Designing a minibinder against an Amycolatopsis acyl carrier protein

This site on an acyl carrier protein from Amycolatopsis posed a problem of mixed chemistry. Acidic side chains lay beside small hydrophobic patches on its helices, so a 93-residue minibinder had to cover nonpolar surface without stranding charges. Every structure and effect here was computed, by comparing predicted interfaces, rather than measured.

Target sequence: MPSSHPAPAAEEIFDLLTEIGLDAETLAEADSSTRLRADLALSSVETTDLQLELTARFGLAVNLWDTEDYTLGQLAELAGAAVSR

Starting binder: MDRLFRRLMRILDENGVSNSVREEIEAFRNYVIRRAERRGIRDEDYREQLFIRLVQAFIDRISEHDDENRPAYRLIREALEEELREIERRRHQ

Folding the sequences together gives this model.
Amino acid sequence: MPSSHPAPAAEEIFDLLTEIGLDAETLAEADSSTRLRADLALSSVETTDLQLELTARFGLAVNLWDTEDYTLGQLAELAGAAVSR
Amino acid sequence: MDRLFRRLMRILDENGVSNSVREEIEAFRNYVIRRAERRGIRDEDYREQLFIRLVQAFIDRISEHDDENRPAYRLIREALEEELREIERRRHQ
């Protein structure tokens, strides 16, 4: 079976996106498949803040500026793995 | 934050750095104001510290691919670090 329990990091990532300034309607429609660029259209400033916060909160060393358009589910899994180590 | 912001703008102007860098730093300043307002945070040191950390991250990213403006980016880093030490001194008296 796939994981039956979402990582606690997913909840923290949603809270972080709220702090960054994404509105409640956007976040209510978001899920684990939601992409940072294609679906959330983060500005360069918002992306910088998100990357800094992911490092500060989870120790996550992901490059949000590379060619991959990360999903929220991918970030939550990476953050959960980083914290578990 | 206004004093630090003007200091950064002077460094960019004096070193002929492209206007796109100025515009991005302006965007960080405006973003920090909005983020603090959403949280009801009135602490000016909070806003300035967030601004500094965001601009540090930005400068680190663009300097990897821009050797021409390296002296300007070093001056900016020094200004940011100096102000960050000032903030930390005030908080840890």

The binder's second helix ran past the target's Glu19, Ile20, Val45 and Asp49, while its third met the target's Thr48, Leu52 and Trp65. Swaps always refer to the binder, and each design was made from and compared with the parent sequence, the best up to that point.

The first design combined R38K, L54M and R61K. Binder Arg38 had hydrogen-bonded to the backbone of target Glu19 and Ile20, Leu54 had rested on target Thr48 and Asp49, and Arg61 had engaged target Thr48 and Trp65. For predicted binding, the combination was strongly detrimental. No reliable pose emerged. Lysine kept the charge but lacked arginine's flat, multiple-donor head, a possible cause that could not be separated from L54M.

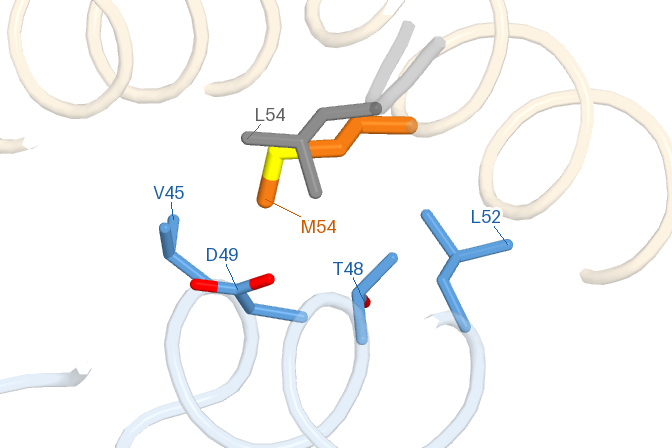
L54M near target Thr48 and Asp49, with the old side chain gray, the new one orange and target residues blue. Throughout, dashed lines are the polar contacts of just the one model drawn; some don't hold up in repeat predictions, and the text doesn't count them.

F28T, R38W and R61T replaced the same two arginines and the phenylalanine covering target Val45 and Thr48. With them, the modeled complex seemed far more loosely bound. Its pose was uncertain, perhaps because nonpolar cover and hydrogen-bond donors were removed together.

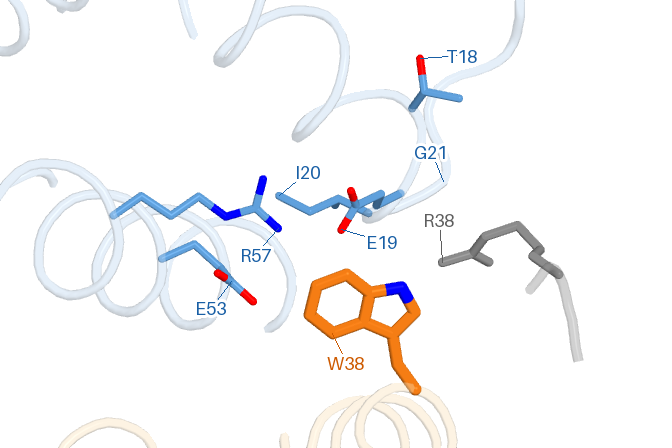
R38W, overlaid on the parent's pose, near target Glu19, Ile20 and Gly21.

Next came R35L, L50F and R61E. Binder Arg35 had formed salt bridges with target Glu19, Asp49 and Glu53, Leu50 had grazed target Asp49, and Arg61 had held target Thr48 and Trp65. Afterward, predicted affinity was much lower. Phe50 packed against Asp49 and Glu61 kept only Trp65, while Leu35 scarcely reached the target. Leaving the acidic cluster without its counter-charge was probably costly.

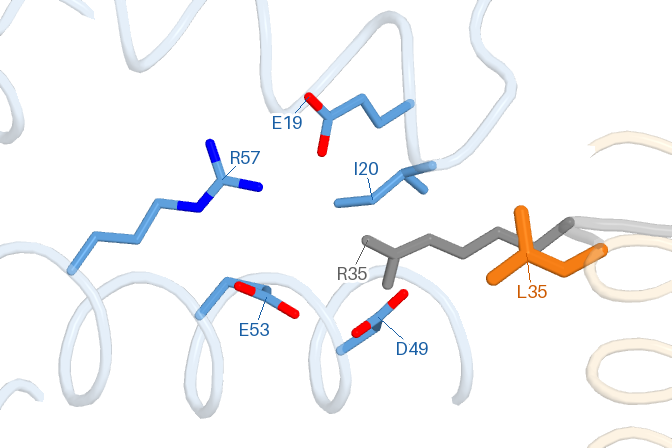
R35L among target Glu19, Asp49 and Glu53.

Of F5L, Y31H and Q56S, only Y31H altered a contact residue, a tyrosine that lay against target Ile20, Val45 and Asp49 and hydrogen-bonded to the last. The model suggested that the set tightened binding. His31 kept the hydrogen bond and both hydrophobic partners without pressing on Asp49, and binder Ala57 now met target Leu52. The smaller ring may have fitted better, though the other swaps could have contributed. This became the parent sequence.

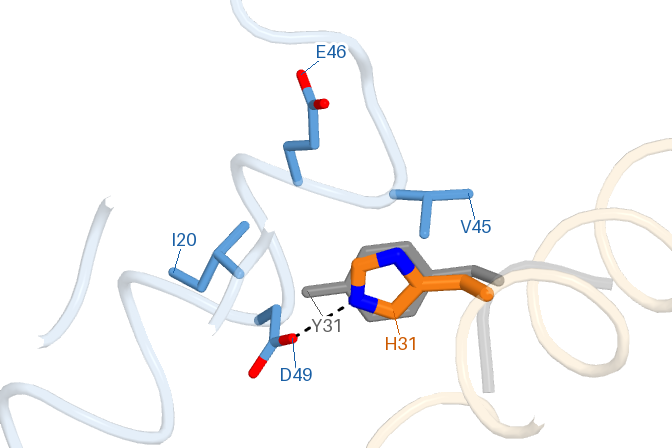
Y31H beside target Ile20, Val45 and Asp49.

F28W and H31Y enlarged both binder rings around target Val45, of which Phe28 also touched target Thr48 and His31 target Ile20 and Asp49. For this pair, computed binding was much lower. Trp28 lost Thr48 and Tyr31 lost Ile20, suggesting that the bulkier rings could not settle together.

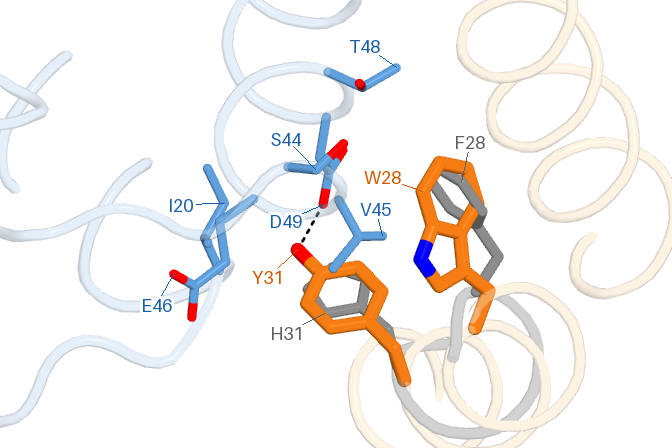
F28W and H31Y around target Ile20, Val45, Thr48 and Asp49.

R39M and R61L replaced one arginine paired with target Glu19 and another lying on target Trp65. As far as predicted binding went, they were detrimental. Met39 only brushed Glu19, while Leu61 still covered Trp65. Removing two positive charges near an acidic target may have hurt, but neither swap was isolated.

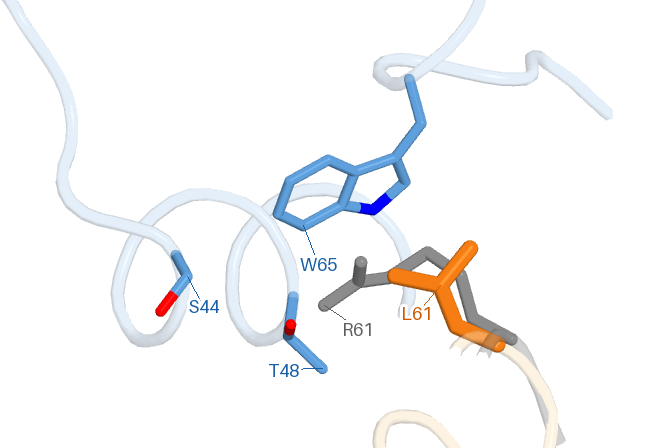
R61L near target Thr48 and Trp65.

R35N and A57N changed the arginine bridging the target's acids and the alanine against target Leu52. With these swaps, the predicted complex seemed far looser. Asn57 touched target Thr48 as well as Leu52, but Asn35 made no salt bridges. Like leucine, asparagine was presumably too short and lacked the necessary charge.

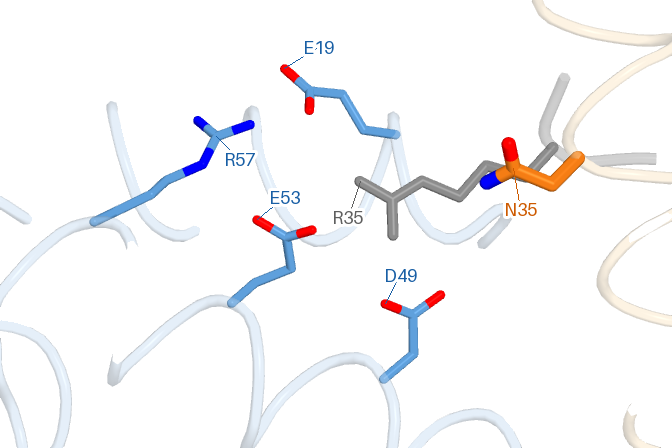
R35N facing target Glu19, Asp49 and Glu53.

A27G and R38E altered a marginal contact with target Val45 and the arginine bonded to the backbone of target Glu19 and Ile20. After them, expected affinity was lower. Gly27 remained marginal, and Glu38 merely grazed target Gly21. Glutamate could not donate hydrogen bonds to backbone carbonyls, a likely cause, although glycine may also have weakened the helix.

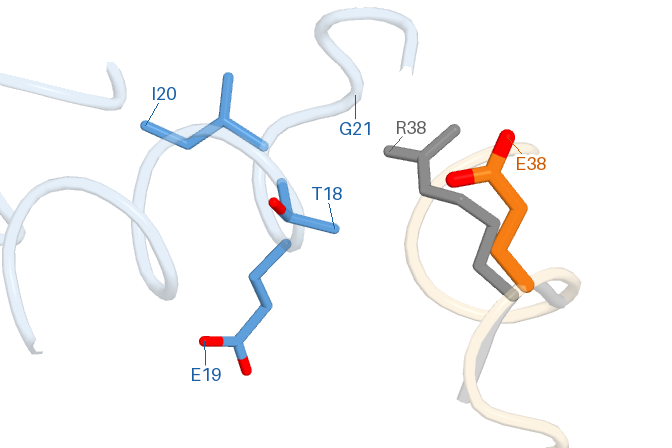
R38E near target Glu19, Ile20 and Gly21.

R39A removed the arginine paired with target Glu19, while N69H changed a loop residue with no steady contact. The modeled complex indicated tighter binding. Neither new residue held on to the target, so the contacts did not explain the gain. The salt bridge was apparently dispensable, which cast suspicion on R61L in the earlier R39M design. Both swaps joined the parent sequence.

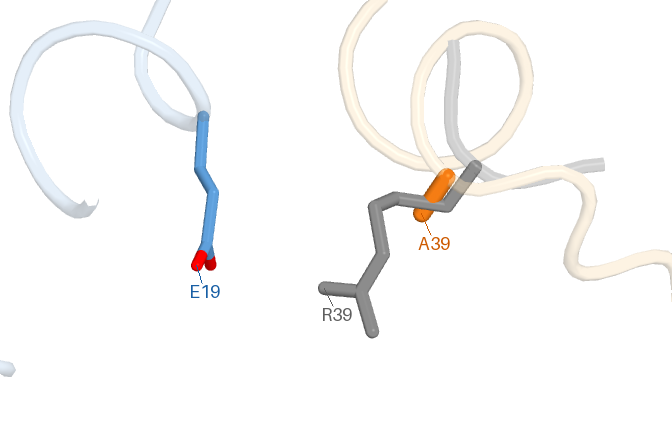
R39A opposite target Glu19.

Y46A, L50R and R53I changed two binder residues without steady contacts and an arginine skimming target Leu52 and Glu53. Predicted binding was about steady. Arg50 formed salt bridges with target Asp49 and Glu53, while binder Glu24 lost its hydrogen bond to target Ser44. The effects may have canceled, and the parent sequence was kept.

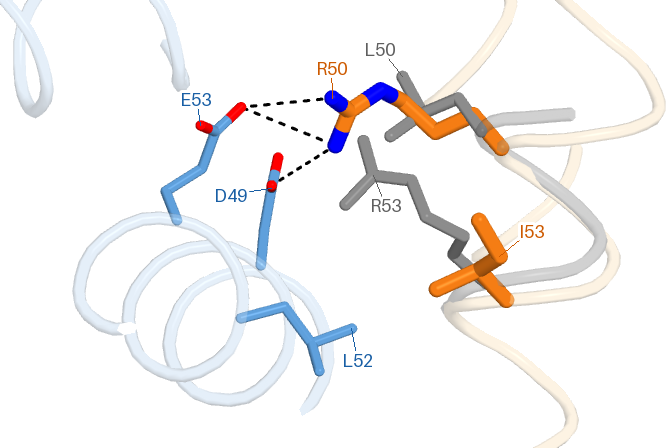
L50R and R53I near target Asp49, Leu52 and Glu53.

Among Q49L, R61Q and E83Q, only R61Q changed an interface residue, the arginine that hydrogen-bonded to target Thr48 and lay on Trp65. In predicted binding terms, the set was detrimental. Gln61 retained only Trp65, perhaps lacking arginine's reach and charge.

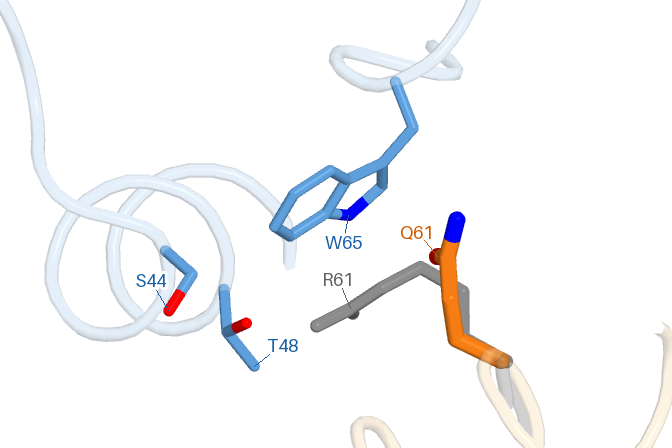
R61Q near target Ser44, Thr48 and Trp65.

A57S and R61Q paired that arginine swap with one at the alanine touching target Leu52. With both, the modeled complex seemed more loosely bound. Ser57 stayed on Leu52, whereas Gln61 again missed Thr48, making R61Q the likelier cause.

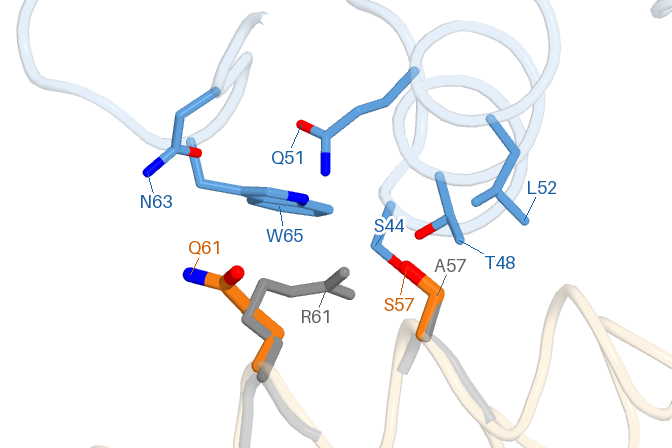
A57S and R61Q near target Thr48, Leu52 and Trp65.

F28L and R61A shrank the side chains covering target Val45, Thr48 and Trp65. Computed affinity was then much lower. Leu28 kept Val45 and Thr48, but Ala61 hardly reached Trp65, and binder Arg53 took over from Ala57 on target Leu52. The smaller residues probably buried too little surface.

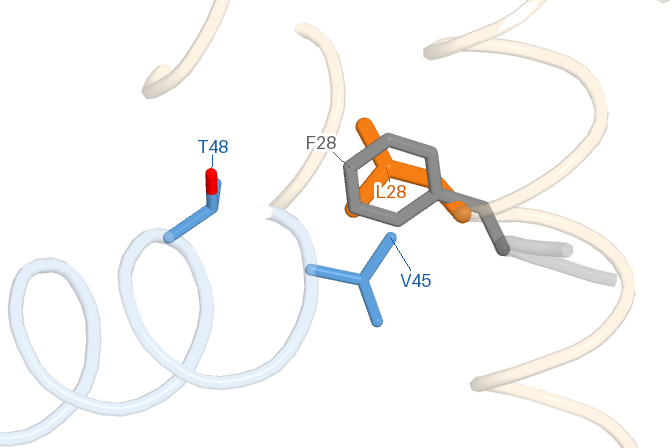
F28L against target Val45 and Thr48.

L50R and A57S changed a leucine with no steady contact and the alanine on target Leu52. The model suggested little change in binding. Ser57 kept Leu52 and Arg50 again bridged target Asp49 and Glu53, while binder Arg61 lost its bond to target Thr48. Extra charge may have added little where binder Arg35 already served those acids. The parent sequence stayed.

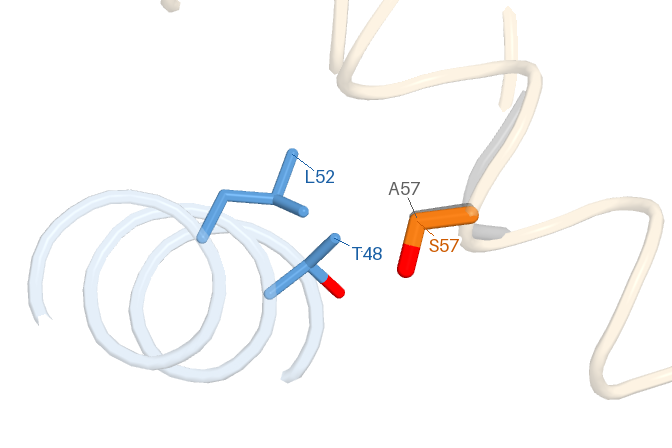
A57S near target Thr48 and Leu52.

N30D, A57S and R91L altered the same alanine and two positions without steady contacts. Expected binding was roughly level, leaving the parent sequence unchanged. Ser57 again rested on target Leu52, suggesting that a small hydroxyl was tolerated there.

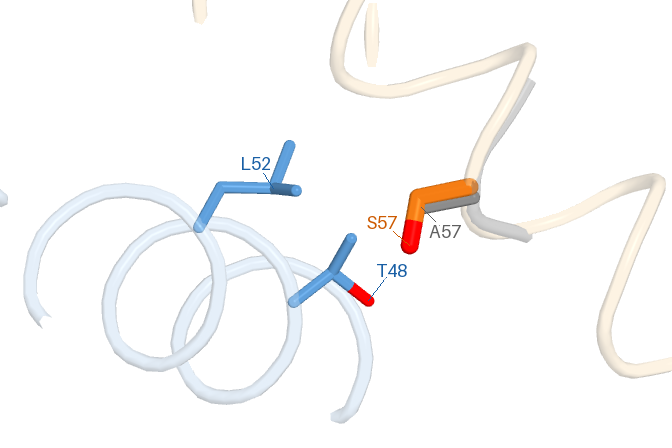
A57S beside target Thr48 and Leu52.

R61Q, H65E and L75R replaced the arginine on target Thr48 and Trp65 and two binder residues making no steady contact. For predicted binding, they were detrimental. Gln61 once more kept only Trp65. Its recurrence in weaker designs with different companions pointed to the lost arginine.

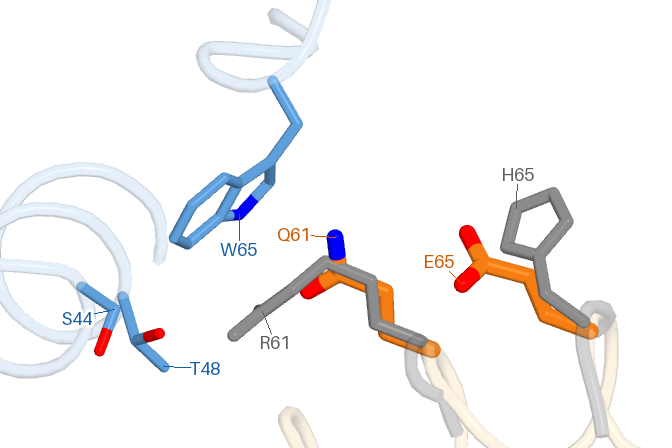
R61Q and H65E near target Thr48 and Trp65.

The best design overall carried F5L, Y31H, R39A, Q56S and N69H. It was predicted to bind better than the start, with a confidently modeled interface.

Final binder: MDRLLRRLMRILDENGVSNSVREEIEAFRNHVIRRAERAGIRDEDYREQLFIRLVSAFIDRISEHDDEHRPAYRLIREALEEELREIERRRHQ

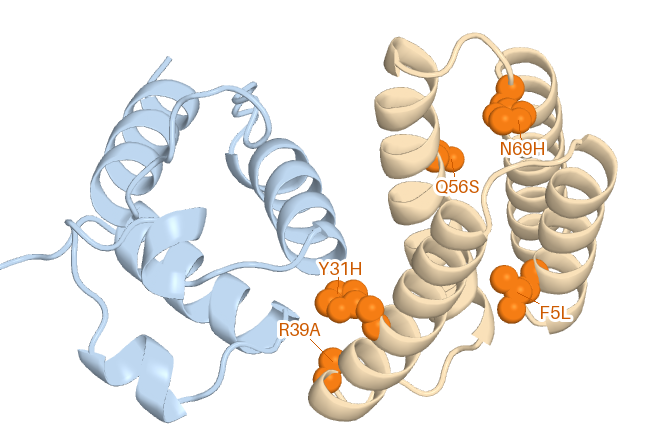
The final complex, with the target pale blue, the binder pale orange and side chains differing from the start as orange spheres.

The predictions favored three binder arginines: Arg35 among target Glu19, Asp49 and Glu53, Arg38 at the backbone of target Glu19 and Ile20, and Arg61 over target Thr48 and Trp65. Every design replacing one fared worse, though always alongside other swaps. Around target Val45 they favored moderately sized rings, with Phe28 reaching target Thr48 and His31 touching target Ile20 while hydrogen-bonding to Asp49. Binder Leu54 supplied packing on target Thr48 and Asp49, alanine or serine at binder position 57 suited target Leu52, and binder Glu24 added a seemingly less critical bond to target Ser44.

The predictions argued against shortening, neutralizing or reversing the charge of those arginines, and against enlarging both rings. They did not reward salt bridges for their own sake, since designs adding them at binder position 50 gained nothing and the best design did without the one at position 39.